# Exploring a minibinder for an Acinetobacter spore coat protein U domain

The target is a spore coat protein U domain-containing protein from Acinetobacter.

Target sequence: MKKLLLLILSLSAYSIANAGFNILNTPEVISVGRCHMGYCSWSKSISTKIISETSKNVLLEATLLGGTSEFDPEDSRGGDQDIRWDKKPHKLIINCSYTKPSVGSGSQLTILDFSSEDGMPAVYDSDISVYFKYCHSYTDNGDAPKEFGYIN

Starting minibinder: MLYDEVLDFLEELLDKIGDDDVRLKEARGELGVIFEDKEEAIAVYLEVYAKYKDDVEKVELVFDPRFREDPDDDEVRPRFFVYVDFKAGNRRPR

This is the structural model for those sequences.
């Protein structure tokens, strides 16, 4: 009883110390990417497979379906109607990490850059939205790198 | 009209670059340029930003490392985009 209780407390403390991410493992979560040139991009979660997990990172494989919709900037609804989903889902490898946040497909991960280069605004990377969706369960349109403490 | 002024400016910049792979697209409230070369995209972005940042709604540089040209094709390629979003009063008529 006392030894088992100590084990449970130790595991609970370790789990709390590793709770830096909120991994999306729910299917059918729909989120908008970006809207440009009269179209919006969308993604829908299908499945998440944890490849490895440490105290500092979670490496996962996301299976997701992309989609598009038409967007009229004079329409107050913002293009969330009649999403045309891609025929085939695709897979991404995502490294949830505060030091090396990364997304890739195939054999190589690319480290995401949330900062600007000297003298210019930050470059938007379309993988940034997918990273925050899967690593932090984030589907809003805010400044996620700042909100989650990756940048100031 | 500001839209046409920015369009003319972009056309002049792209003519100087002379890269046949660069594509300029027009929409009612937005201009978009699609690049294969990152350094060309950055150069155009900086020129447009410097000249128009106070007059337009937004100038944006976007990197898509896995752009899908054809939705029926599995092939993806990196692409860079410069977008200019206009304020409501500066959009083309319908």
């Amino acid at each position: 009883m006392k030894k088992l209780l100590l084990l449970i407390l130790s595991l609970s403390a370790y789990s709390i110390a590793n709770a830096g991410f909120n991994i999306l493992n729910t299917p059918e979560v729909i989120s908008v990417g970006r809207c440009h040139m009269g179209y919006c991009s969308w993604s829908k979660s299908i499945s998440t497979k944890i490849i490895s997990e440490t105290s500092k990172n979670v490496l996962l494989e996301a299976t997701l379906l992309g989609g598009t919709s038409e967007f009229d900037p004079e329409d107050s609804r913002g293009g969330d109607q009649d999403i045309r989903w891609d025929k085939k889902p695709h897979k991404l490898i995502i490294n949830c990490s505060y030091t090396k946040p990364s997304v890739g497909s195939g054999s190589q991960l690319t480290i995401l850059d949330f900062s600007s280069e000297d003298g210019m605004p930050a470059v938007y990377d379309s993988d940034i939205s997918v990273y925050f969706k899967y690593c932090h369960s984030y589907t809003d349109n805010g400044d996620a790198p700042k909100e989650f403490g990756y940048i100031n | 009209m500001l839209y046409d002024e920015v369009l003319d400016f972009l056309e002049e910049l792209l003519d100087k670059i002379g890269d046949d792979d660069v594509r300029l697209k027009e929409a009612r409230g937005e201009l978009g340029v699609i690049f294969e070369d990152k350094e060309e995209a950055i150069a155009v972005y900086l020129e447009v930003y410097a000249k128009y940042k106070d007059d337009v709604e937004k100038v944006e540089l976007v990197f898509d490392p896995r752009f899908r040209e054809d939705p029926d094709d599995d092939e993806v390629r990196p692409r860079f985009f410069v977008y200019v979003d206009f304020k409501a009063g500066n959009r083309r008529p319908r």

All structures and binding outcomes here are computer predictions, not laboratory measurements.

## Pro65Lys

Problem: The starting design is the current lead. What happens when its loop residue Pro65 becomes lysine?

Solution: The variant is a poorer predicted binder. Pro65 only grazes the target's Asp125, Ser126 and Asp127, and the lysine variant cannot be placed reliably. Despite the nearby acids, proline's rigidity may matter more than a positive charge.

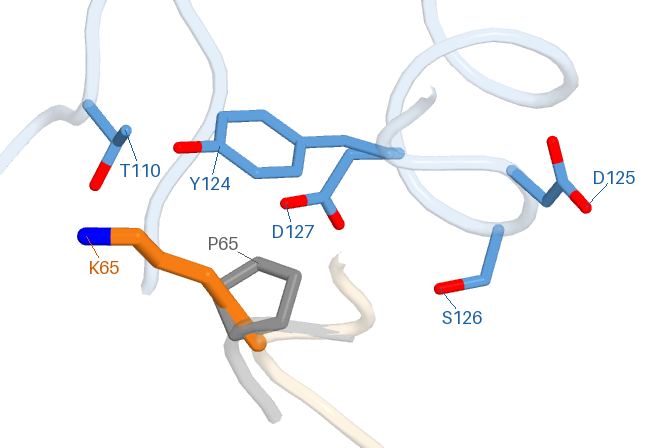
Pro65Lys near target Asp125, Ser126 and Asp127, with the old side chain gray, the new one orange and target residues blue. Each close-up shows one of several predicted models, with close polar atoms joined by dashes; only those that persist from model to model count as bonds in the text.

## Ile42Trp

Problem: How does tryptophan fare at position 42, in the binder's second helix?

Solution: It is predicted to impair binding. Isoleucine and tryptophan both rest against the target's Met120, so the contacts do not explain the loss. The larger ring may fit less comfortably.

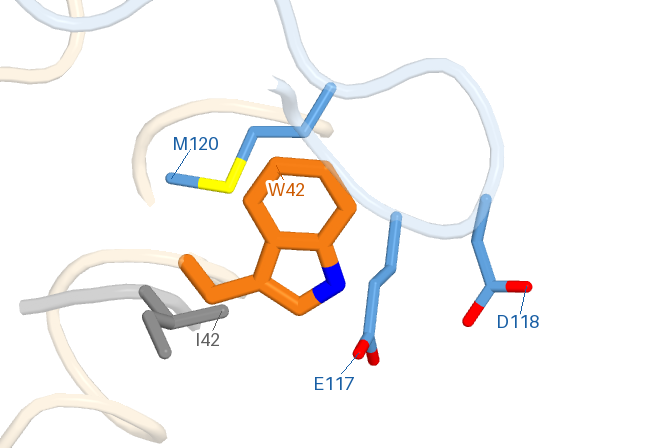
Ile42Trp with target Glu117, Asp118 and Met120.

## Lys25Arg

Problem: What follows from exchanging one positive side chain for another in the first strand?

Solution: Predicted binding is essentially unchanged, and the current lead stays. Either residue merely brushes the target's Met37. Elsewhere, binder Arg91 replaces Arg94 in a salt bridge with target Glu74, apparently an even trade.

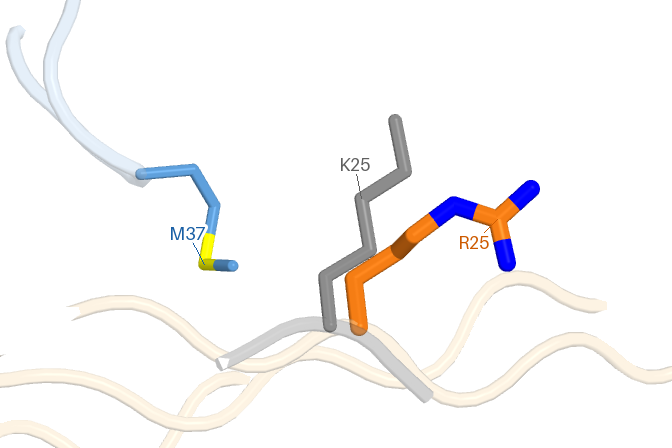
Lys25Arg beside target Met37.

## Phe63Leu

Problem: What does leucine do in place of the third strand's Phe63?

Solution: The change is predicted to impair binding severely. Phe63 forms backbone hydrogen bonds with the target's Tyr124 and Ser126, while the variant has no dependable binding position. Leucine has the same backbone groups, so the ring may help hold the strand in place.

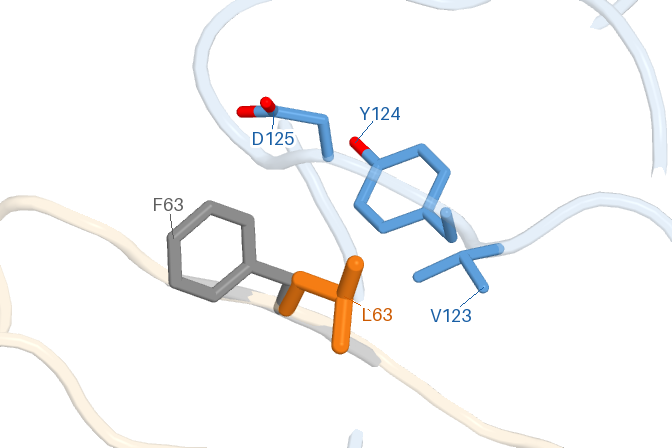
Phe63Leu, overlaid on the earlier design's pose, with target Val123, Tyr124 and Asp125.

## Glu30His

Problem: How does the design respond to histidine at position 30, in the second strand?

Solution: It becomes a much poorer predicted binder. Glu30 lies against the target's His36 and Met37, hydrogen bonding to His36 and the Met37 backbone. With histidine, the arrangement of the complex is uncertain. A shorter, largely neutral ring probably cannot reproduce those bonds.

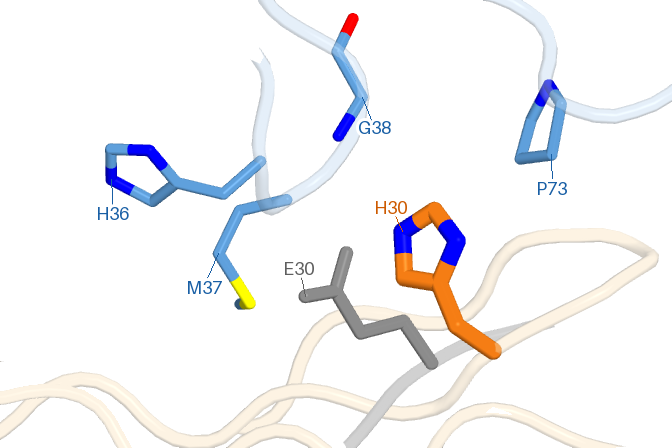
Glu30His with target His36, Met37, Gly38 and Pro73.

## Glu30Gln

Problem: And what about glutamine, nearly the same shape as glutamate?

Solution: This too is predicted to impair binding greatly, leaving no trustworthy pose. Glutamine loses the charge and swaps an oxygen that accepts hydrogen bonds for a donor group. Both replacements suggest that the target's His36 and Met37 backbone favor a carboxylate.

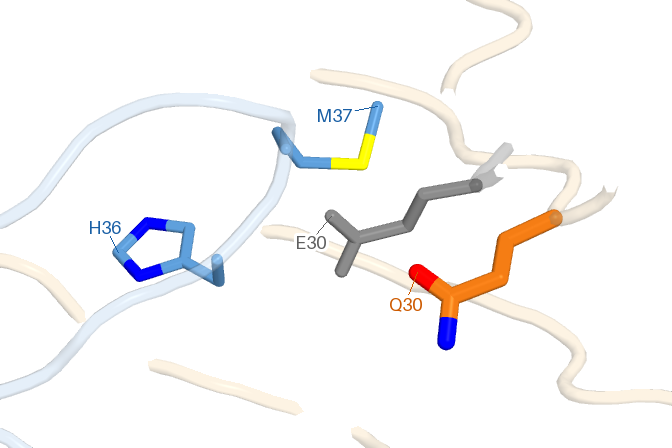
Glu30Gln with target His36 and Met37.

## Gly32Val

Problem: Farther along the second strand, what is the effect of giving Gly32 a branched side chain?

Solution: A far poorer predicted binder results. Gly32 makes only glancing contact with the target's Met37, yet with valine the model cannot settle on a complex. Valine may crowd Met37 or strain the binder's fold.

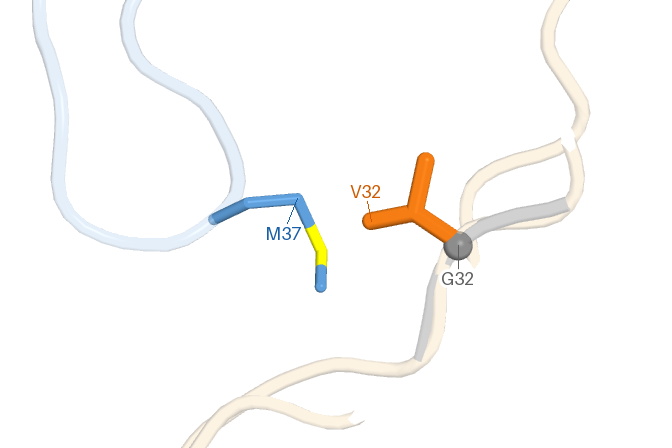
Gly32Val, overlaid on the earlier design's pose, beside target Met37.

## Arg66Gln

Problem: What happens when the loop residue Arg66 becomes a neutral glutamine?

Solution: The change is predicted to impair binding sharply. Arg66 leans on the target's Leu92 and forms a salt bridge with Asp127, whereas the variant's placement is unreliable. Glutamine probably lacks the reach and charge to serve both partners.

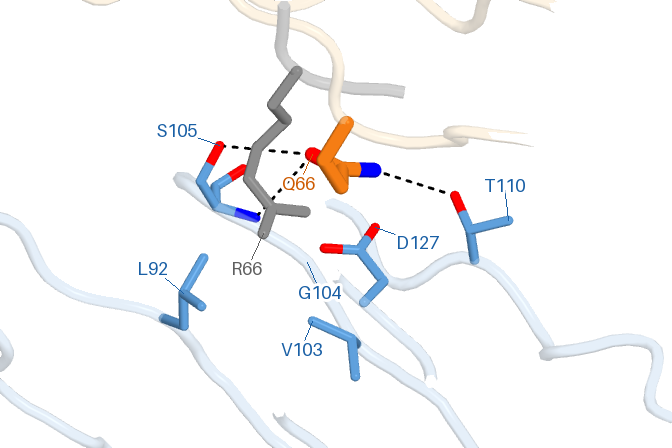
Arg66Gln with target Leu92, Val103, Gly104, Ser105, Thr110 and Asp127.

## Leu31Ile+Leu61Ala

Problem: How do a rearranged side chain in the second strand and a smaller one in the third fare together?

Solution: The variant is a better predicted binder and becomes the current lead. Position 31 still only skims the target's Met37. Ala61 keeps leucine's packing on target Val123 and its backbone hydrogen bond with Tyr124. Binder Arg91 gains a salt bridge with target Glu74. These similar contacts leave the gain largely unexplained, and neither change can be credited alone.

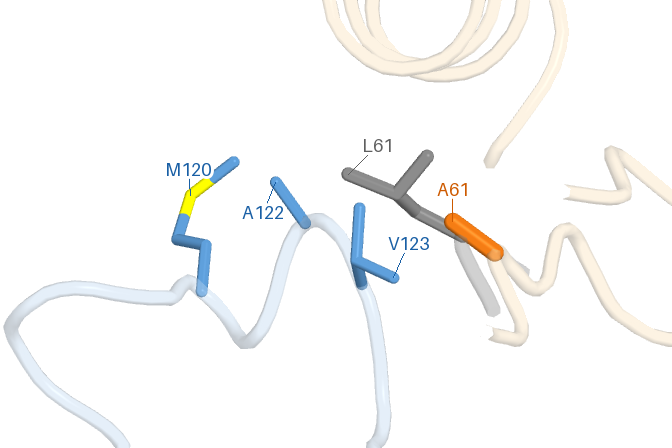
Leu61Ala with target Met120, Ala122 and Val123.

## Tyr83Gln

Problem: With both changes carried forward, what does glutamine do at position 83, in the fourth strand?

Solution: It yields a much poorer predicted binder. Tyr83 packs against the target's His36 and Met37, and without it no convincing pose emerges. A flexible amide probably cannot cover these residues as a broad ring does.

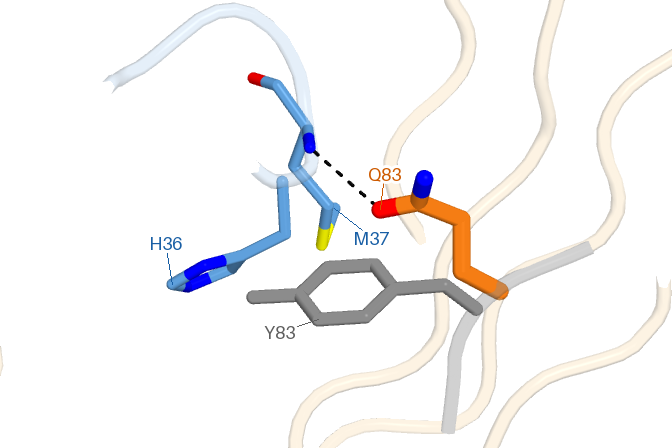
Tyr83Gln with target His36 and Met37.

## Arg28Pro

Problem: What comes of putting proline in the loop between the first two strands?

Solution: It is predicted to improve binding greatly, making this variant the current lead. Arg28's salt bridge with the target's Glu74 disappears, and Pro28 has no lasting target contact. Binder Tyr45 gains a hydrogen bond to the backbone of target Ala122, while binder Ala61 stops packing on Val123. Proline may stiffen the loop in a helpful shape, outweighing the lost charge pair.

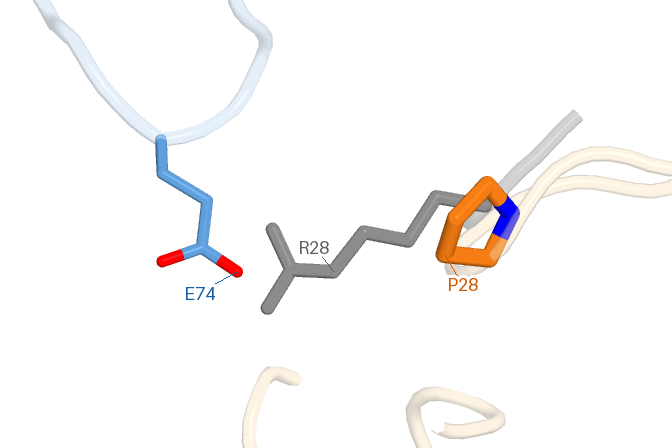
Arg28Pro near target Glu74.

## Glu60Leu

Problem: With Pro28 in place, how does a hydrophobic residue fare at position 60, in the third strand?

Solution: The variant is a far poorer predicted binder, with no reliable pose. In the current lead, Glu60 forms a salt bridge with the target's Arg34 and both hydrogen bonds to and rests against His36. Leucine can offer only packing, which suggests that the polar interactions matter.

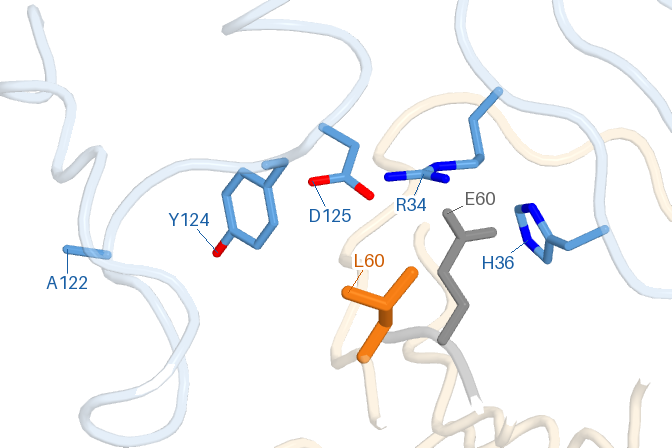
Glu60Leu with target Arg34, His36, Ala122, Tyr124 and Asp125.

## Glu30Val+Tyr83Lys

Problem: What happens with valine in the second strand and lysine in the fourth?

Solution: Together they are predicted to impair binding severely, and the binder's position becomes uncertain. Both the carboxylate and the ring that meet the target's His36 and Met37 are gone. The blame cannot be divided, though the result agrees with the earlier single changes at these positions.

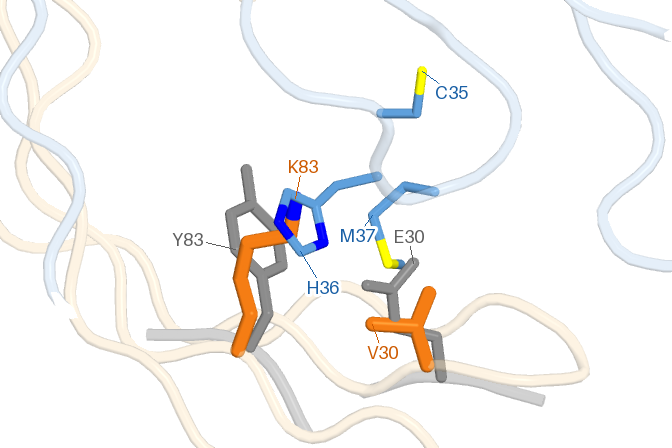
Glu30Val+Tyr83Lys, overlaid on the earlier design's pose, with target Cys35, His36 and Met37.

## Arg91Tyr

Problem: What is the effect of an aromatic residue at position 91, in the binder's tail?

Solution: It makes a much poorer predicted binder. Arg91 pairs with the target's Glu74, but Tyr91 finds no steady partner. Binder Glu60 and Phe63 also lose their packing on target His36 and Val123, respectively. A new salt bridge from binder Asp72 to target Arg84 apparently cannot compensate. Arg91 may help anchor the wider interface.

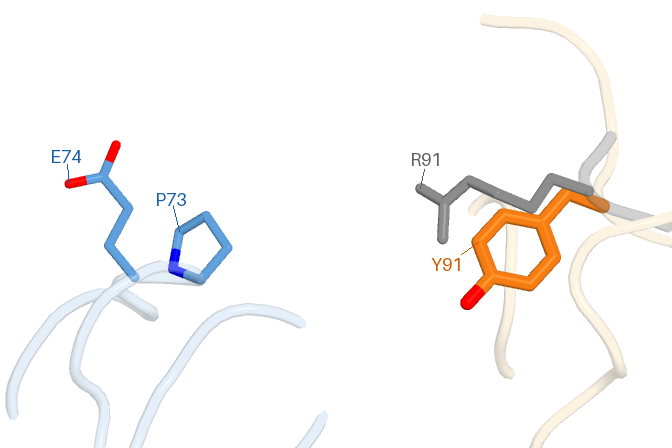
Arg91Tyr with target Pro73 and Glu74.

## Tyr49Ile+Phe63Tyr

Problem: How does the design fare with isoleucine in the second helix and an added hydroxyl in the third strand?

Solution: The pair is predicted to impair binding greatly. Ile49 loses tyrosine's contact with the target's Pro121. Phe63 in the current lead packs on target Val123 and Asp125 and makes backbone hydrogen bonds with Tyr124 and Ser126, but Tyr63 only brushes this stretch. Binder Tyr45 lets go of target Met120 and Ala122, and binder Glu60 stops packing on His36. Either change could be loosening the interface.

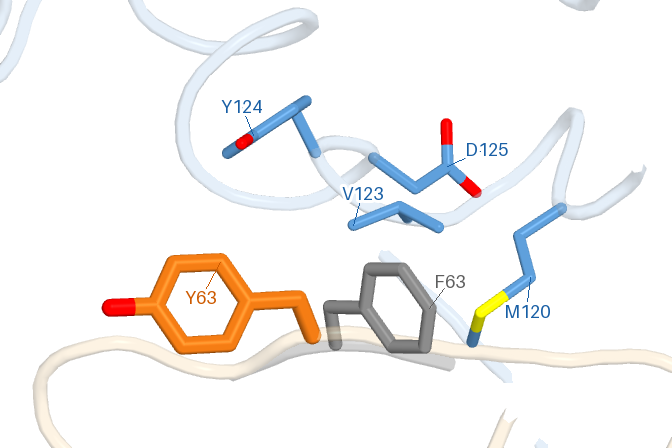
Phe63Tyr with target Met120, Val123, Tyr124 and Asp125.

## The final design

The best design carries Arg28Pro+Leu31Ile+Leu61Ala. It is a far better predicted binder than the start, with a confidently modelled interface.

Final sequence: MLYDEVLDFLEELLDKIGDDDVRLKEAPGEIGVIFEDKEEAIAVYLEVYAKYKDDVEKVEAVFDPRFREDPDDDEVRPRFFVYVDFKAGNRRPR

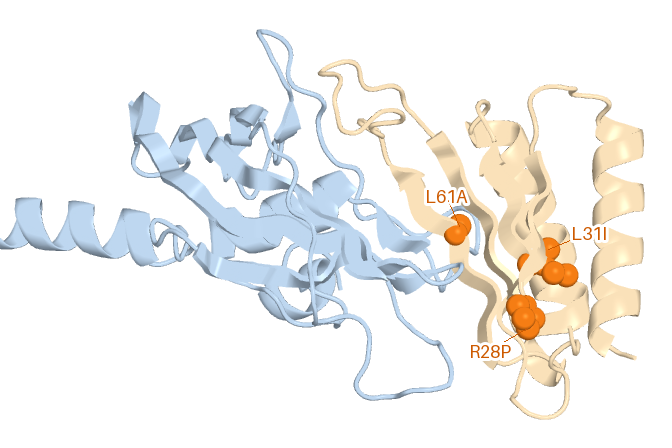
The final complex, with the target pale blue, the binder pale orange and side chains that differ from the start as orange spheres.

## What this target wants

The predictions favor a binder strand, residues 61 to 63, whose backbone pairs with the target's Ala122, Tyr124 and Ser126. Alanine suffices at 61, at least alongside Ile31, and phenylalanine is preferred at 63. Around the target's Arg34, His36 and Met37, they favor glutamates at binder positions 30 and 60, an aromatic ring at 83 and glycine at 32.

Binder Ile42, Tyr45, Leu46 and Tyr49 supply hydrophobic cover for target Met120 and Pro121. Arginines at binder positions 66 and 91 suit the target's Asp127 and Glu74, while prolines at 28 and 65 probably help by shaping loops.

The predictions argue against neutralizing those glutamates or arginines, removing the rings at 63 or 83, or adding bulk at 32 or 42. Not every salt bridge needs keeping, however: the variant that gives up Arg28's is a much better predicted binder.